User: How does a small helical binder grip a surface where greasy side chains lie among acidic ones? The target is a DUF3168 domain-containing protein from Comamonas, and the binder has 86 residues.

Target sequence: MNPNLIDAALESHLLTLPGAPSIAWEDVAFTPTVGQAYLQVNQLRNTPIDHAESLDVREDRGILQVTVVHPAGSGKVAALDLAHKVAQHFALGTRLEFAGGAVTVYHSPDIGTAYPDEGWLRIPVSIRWTTA

Starting binder: NPALPPLSDEALDELFERVRRLWDYLRRRYGISPEDFLSLMANAVRDFPPEWRERFRRFLKDLFAGDPDFTRDFDDRWDRWLRRRR

Reply: It has to cover nonpolar surface without burying charges that lack a partner. Initially, the binder's first two helices lie against the target's helix around A8 to L15, also reaching target W25, E26, F98 and A99. Every structure and outcome here is computed, with no binding measured. Each round alters the template, meaning the best design so far.

User: Can you tell me whether R18K with R86D improves or worsens predicted binding?

Reply: Neither; it looks neutral, so the template stays. In the binder's first helix, R18 hydrogen-bonds to the backbone of target L15, whereas lysine rests against that residue and bonds to target A20's backbone. At the binder's tail, D86 gains a salt bridge to target R95 but approaches the like-charged target E97, effects that may cancel.

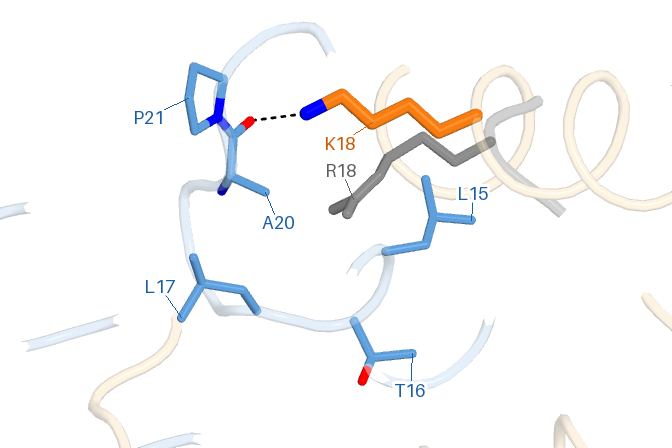
R18K near target L15 and A20, with the old side chain gray, the new one orange and target residues blue. Throughout, dashed lines are the polar contacts of just the one model drawn; the text goes by what most predictions agree on, which may be fewer bonds.

User: What's your best estimate for I32V with L40I: stronger, weaker or unchanged binding?

Reply: Weaker, by this estimate, and both are dropped. Binder loop residue I32 only grazes target L5 and A8, while L40, in the second helix, sits against target A8 and A9. Isoleucine branches nearer the backbone and may fit those alanines poorly, but the variant has no reliable pose to check.

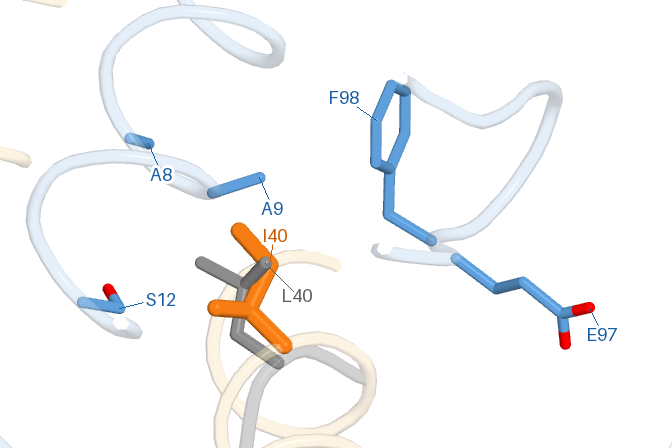
L40I beside target A8, A9 and F98.

User: Is R29H with S39F a predicted improvement or regression over the template?

Reply: An improvement, and it becomes the template. In the second helix, F39 gives up serine's hydrogen bond to target A99's backbone but spreads over target E97, F98 and A99. In the first, H29 surrenders arginine's salt bridge and hydrogen bond to target E26. Binder I32 settles against target N4 and A8, while binder Y25 and W81 lose links to target E11 and A99, respectively. Added nonpolar burial may outweigh the losses, though neither substitution is tested alone.

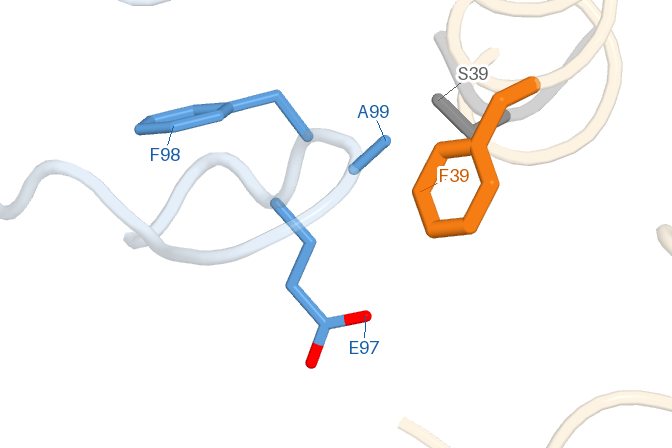
S39F beside target E97, F98 and A99.

User: What are V19Y and Y30N likely to do to binding?

Reply: Likely diminish it sharply, so the template stands. Both lie in the first helix, where V19 touches target L15, and Y30 lies against target N4, D7 and E11, hydrogen-bonding to each. Asparagine may be too short to span them, and tyrosine may crowd position 19, but the variant's placement is uncertain.

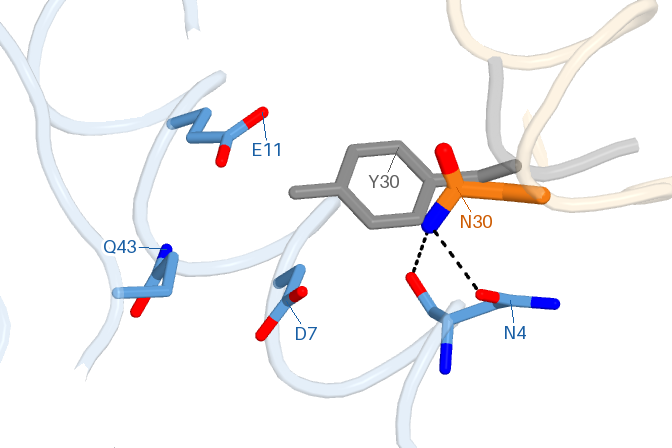
Y30N near target N4, D7 and E11.

User: Is F39Y with L40E a predicted improvement over the template?

Reply: No, it's a large step backward, with no trustworthy pose. Binder L40 now nestles among target A8, A9 and F98, where a carboxylate would probably be buried unpaired. The hydroxyl added to binder F39, which covers target E97 to A99, could also contribute. Neither is kept.

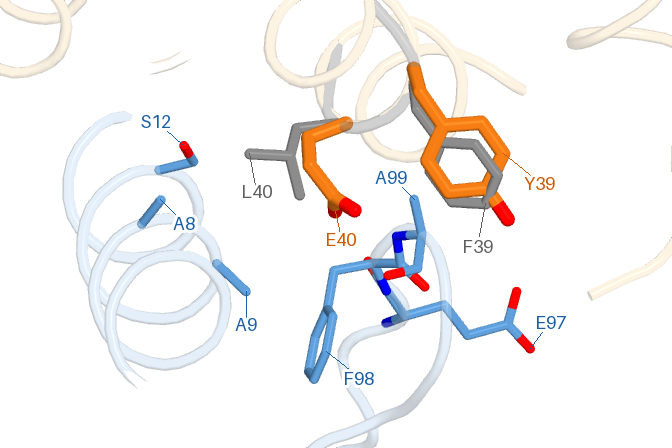
L40E and F39Y laid onto the earlier design's pose, near target A8, A9, E97 and F98.

User: Do L40V and R86K improve or worsen modelled binding?

Reply: They worsen it and are discarded. Binder R86 only brushes target E97, and lysine keeps its charge. That casts suspicion on valine, which may fall short of the target A8, A9 and F98 surface that leucine reaches, although the model cannot place this variant confidently.

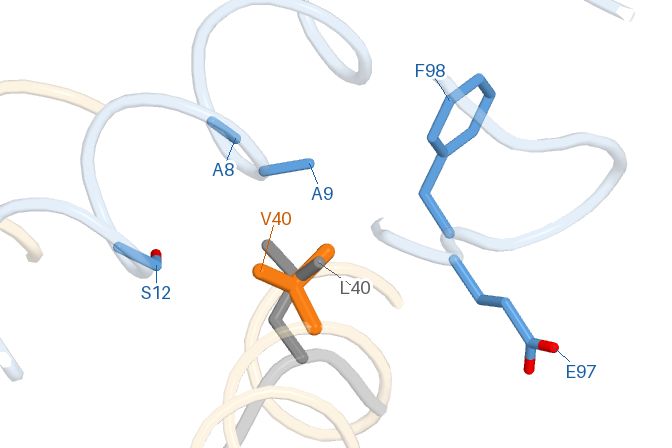
L40V facing target A8, A9 and F98.

User: Would you estimate that Y25F with L40M strengthens, weakens or preserves binding?

Reply: Weakens it greatly, by this estimate, leaving the template unchanged. Y25, in the first helix, lies against target W25 and V28, and phenylalanine removes just its hydroxyl. Methionine keeps binder position 40 greasy but changes its shape. With no dependable pose, the size of the loss goes unexplained.

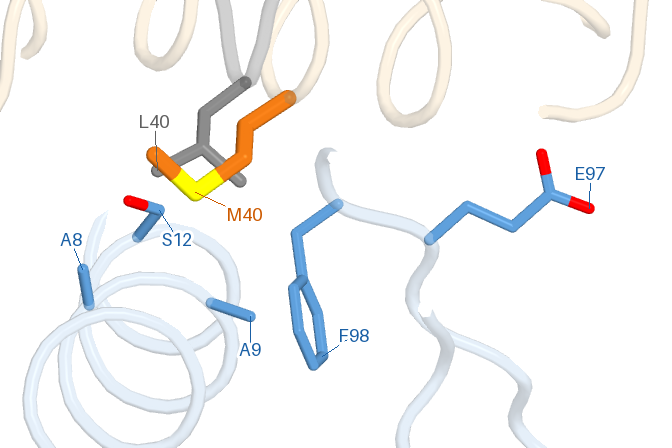
L40M near target A8, A9 and F98.

User: In terms of predicted binding, is Y30Q with L40P an improvement or a regression?

Reply: A large regression, without a credible pose, and it is set aside. Proline lacks a backbone NH and probably distorts the second helix where L40 meets the target. Glutamine may also fail to reproduce binder Y30's contacts with target N4, D7 and E11.

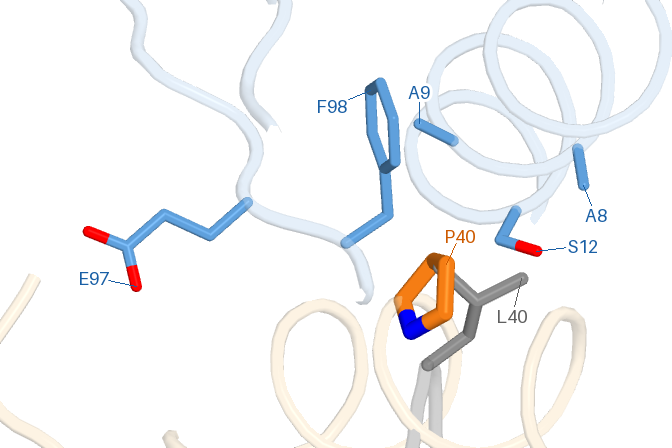
L40P opposite target A8, A9 and F98.

User: What's Y30R with A44L likely to do?

Reply: Likely enhance binding, and both enter the template. R30 trades tyrosine's hydrogen bonds for salt bridges to target D7, E11 and E26, a long cation suiting an acidic cluster. In the second helix, L44 rests on target T16, which alanine hardly reaches. Binder R18 also regains its bond to target L15's backbone. Either substitution could account for the gain.

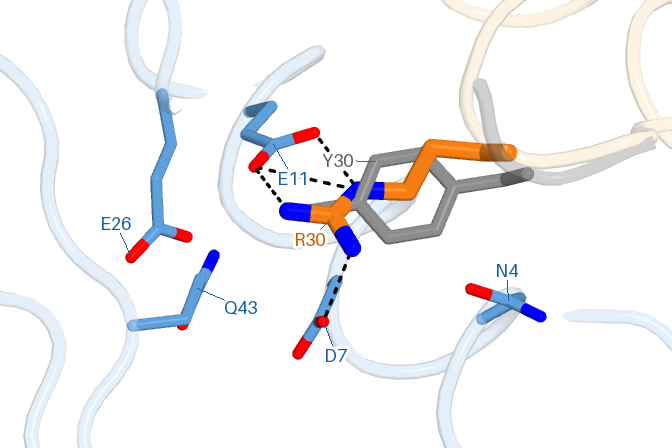
Y30R among target N4, D7, E11 and E26.

User: Is L15R with F39L expected to improve on the template?

Reply: No, it's a step backward and is dropped. The binder's L15, in its first helix, skims the target's L15, while arginine makes no lasting contact. Binder L39 keeps target F98 and A99 but misses E97, suggesting that the larger ring covers this patch better.

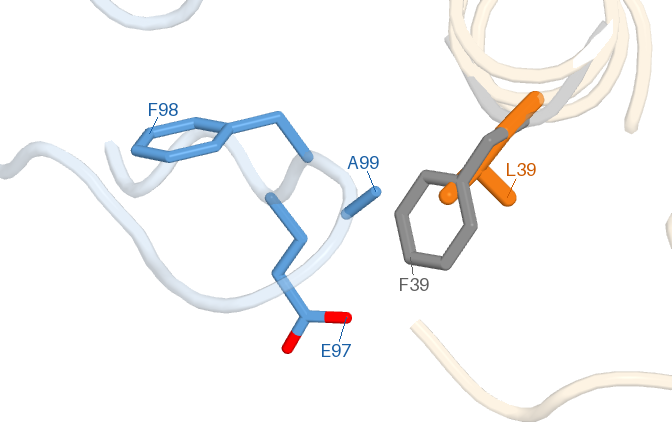
F39L beside target E97, F98 and A99.

User: Can you tell me how L22M with R85L affects predicted binding?

Reply: It worsens it considerably, so the template holds. L22, in the first helix, fits among target S12, L15 and W25; methionine retains only L15. Binder R18, R30 and N43 also lose polar links to target L15, E26 and E97, respectively. Tail position 85 merely grazes target E97 either way, so the poorer fit at 22 seems the likelier cause.

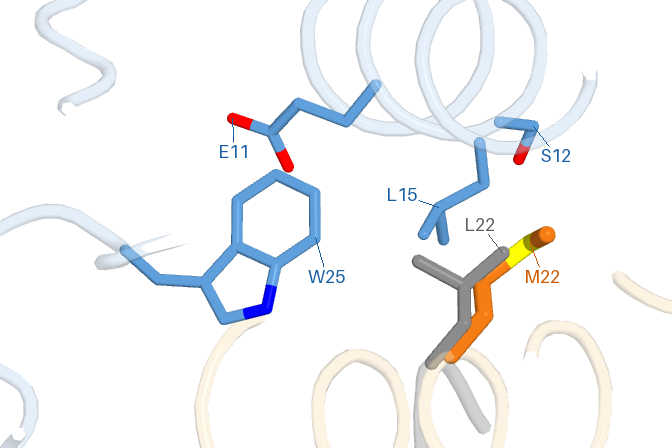
L22M near target S12, L15 and W25.

User: What's your best estimate for F39Q with R84N?

Reply: They weaken binding, by this estimate, and neither is kept. Binder Q39 touches only target A99, losing E97 and F98, and in the tail N84 forfeits arginine's salt bridge to target E97. Both losses plausibly matter, despite a new contact between binder V19 and target L15.

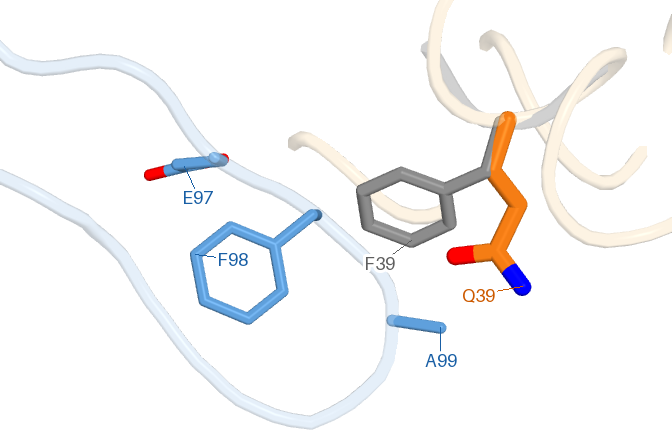
F39Q near target E97, F98 and A99.

User: Is I32N with L44F an improvement or a regression in modelled binding?

Reply: A large regression, so the template remains. Binder I32 sits snugly against target N4, L5 and A8, which asparagine scarcely reaches, and binder R30 loses its bridge to target E26. Binder F44 still meets target T16, pointing to lost nonpolar contact at 32, though the bulkier ring may contribute.

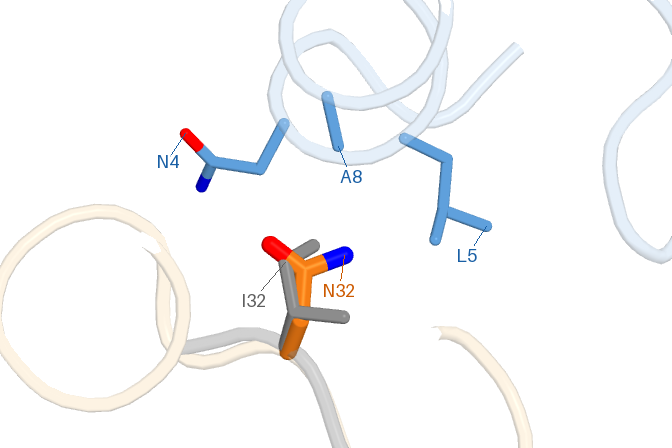
I32N near target N4, L5 and A8.

User: What are R30I and R86N likely to do to binding?

Reply: Likely diminish it, and both are dropped. Binder I30 touches target N4 and forms a backbone hydrogen bond there, but cannot pair with target D7, E11 or E26. Binder R18's bond to target L15 also disappears. Position 86 has only glancing contacts, so the missing salt bridges are the probable cost.

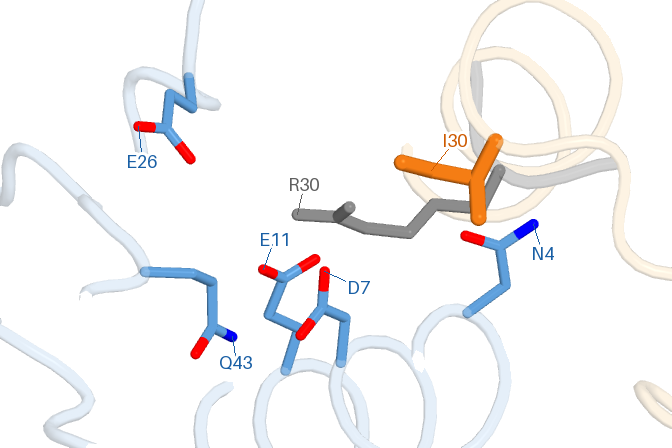
R30I near target N4, D7, E11 and E26.

User: Is V19I with L22I a predicted improvement?

Reply: No, it's a step backward, and the template stays. Binder I22 keeps target L15 and W25 but exchanges S12 for E11, while binder I19 loses valine's faint touch on target L15. As with methionine, target S12 is lost, hinting that leucine's shape matters at 22.

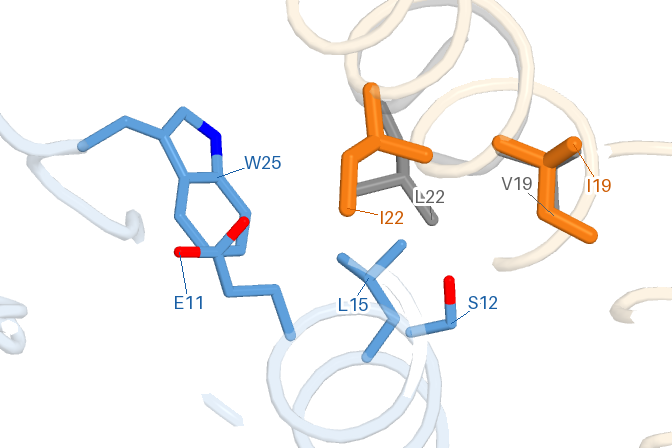
L22I and V19I near target E11, S12, L15 and W25.

User: Do V19T and N43R improve or worsen predicted binding?

Reply: They improve it greatly and join the template. In the second helix, N43 hydrogen-bonds to target E97's backbone; arginine instead lies along that residue and pairs with its carboxylate, as binder R46 now does too. Binder L15 closes on target L15 and binder R18 bonds to target L14's backbone, though binder R30 leaves target N4. Binder T19, like valine, only skims target L15, so charge pairing is the likelier, though unisolated, cause.

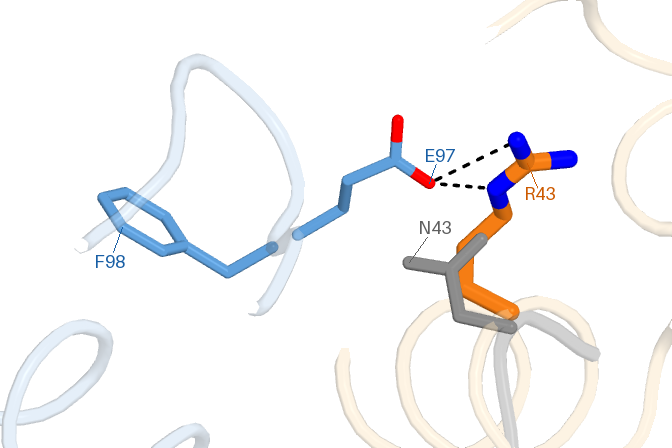
N43R beside target E97 and F98.

User: Would you estimate that R21Q with F39L strengthens, weakens or preserves binding?

Reply: Weakens, by this estimate, so neither is adopted. In the first helix, Q21 loses arginine's slight contact with target W25. Binder L39 again misses target E97, and a second decline with a different companion substitution strengthens the case for phenylalanine.

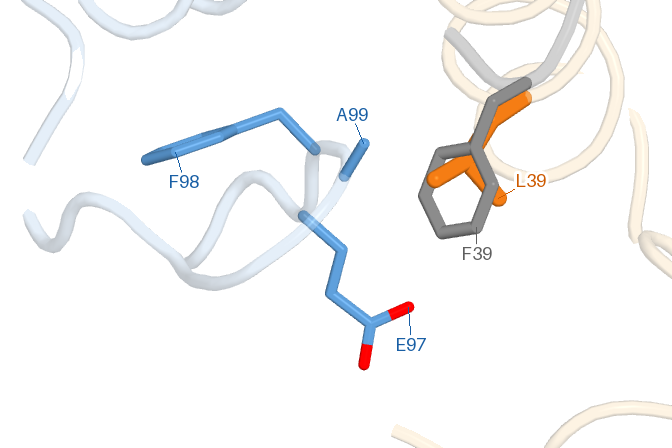
F39L near target E97, F98 and A99.

User: Which design comes out best overall?

Reply: The template carrying V19T, R29H, Y30R, S39F, N43R and A44L. Its interface is confidently modelled, and it is predicted to bind far better than the start.

Final sequence: NPALPPLSDEALDELFERTRRLWDYLRRHRGISPEDFLFLMARLVRDFPPEWRERFRRFLKDLFAGDPDFTRDFDDRWDRWLRRRR

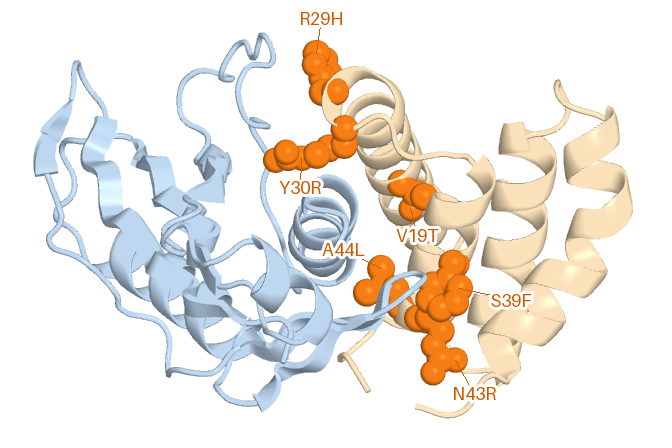
The whole final complex, with the target pale blue, the binder pale orange and side chains that differ from the start as orange spheres.

User: What does this target want from a binder?

Reply: The predictions favor a closely fitted nonpolar center flanked by positive charge. That means binder L22 against target S12, L15 and W25, binder I32 against target N4, L5 and A8, and binder L40 against target A8, A9 and F98. Binder F39 covers target E97 to A99, while binder Y25 lies on target W25 and hydrogen-bonds to E11, and binder L44 meets target L15 and T16. Around these, the favored arginines are at binder position 30, facing target D7, E11 and E26, and at 43 and 46, facing target E97.

The predictions argue against swapping leucine at 22 or 40, even for similar greasy residues, and against a polar residue at 32, a non-aromatic one at 39, or losing the charge at 30. Because substitutions come in pairs, each preference remains an inference.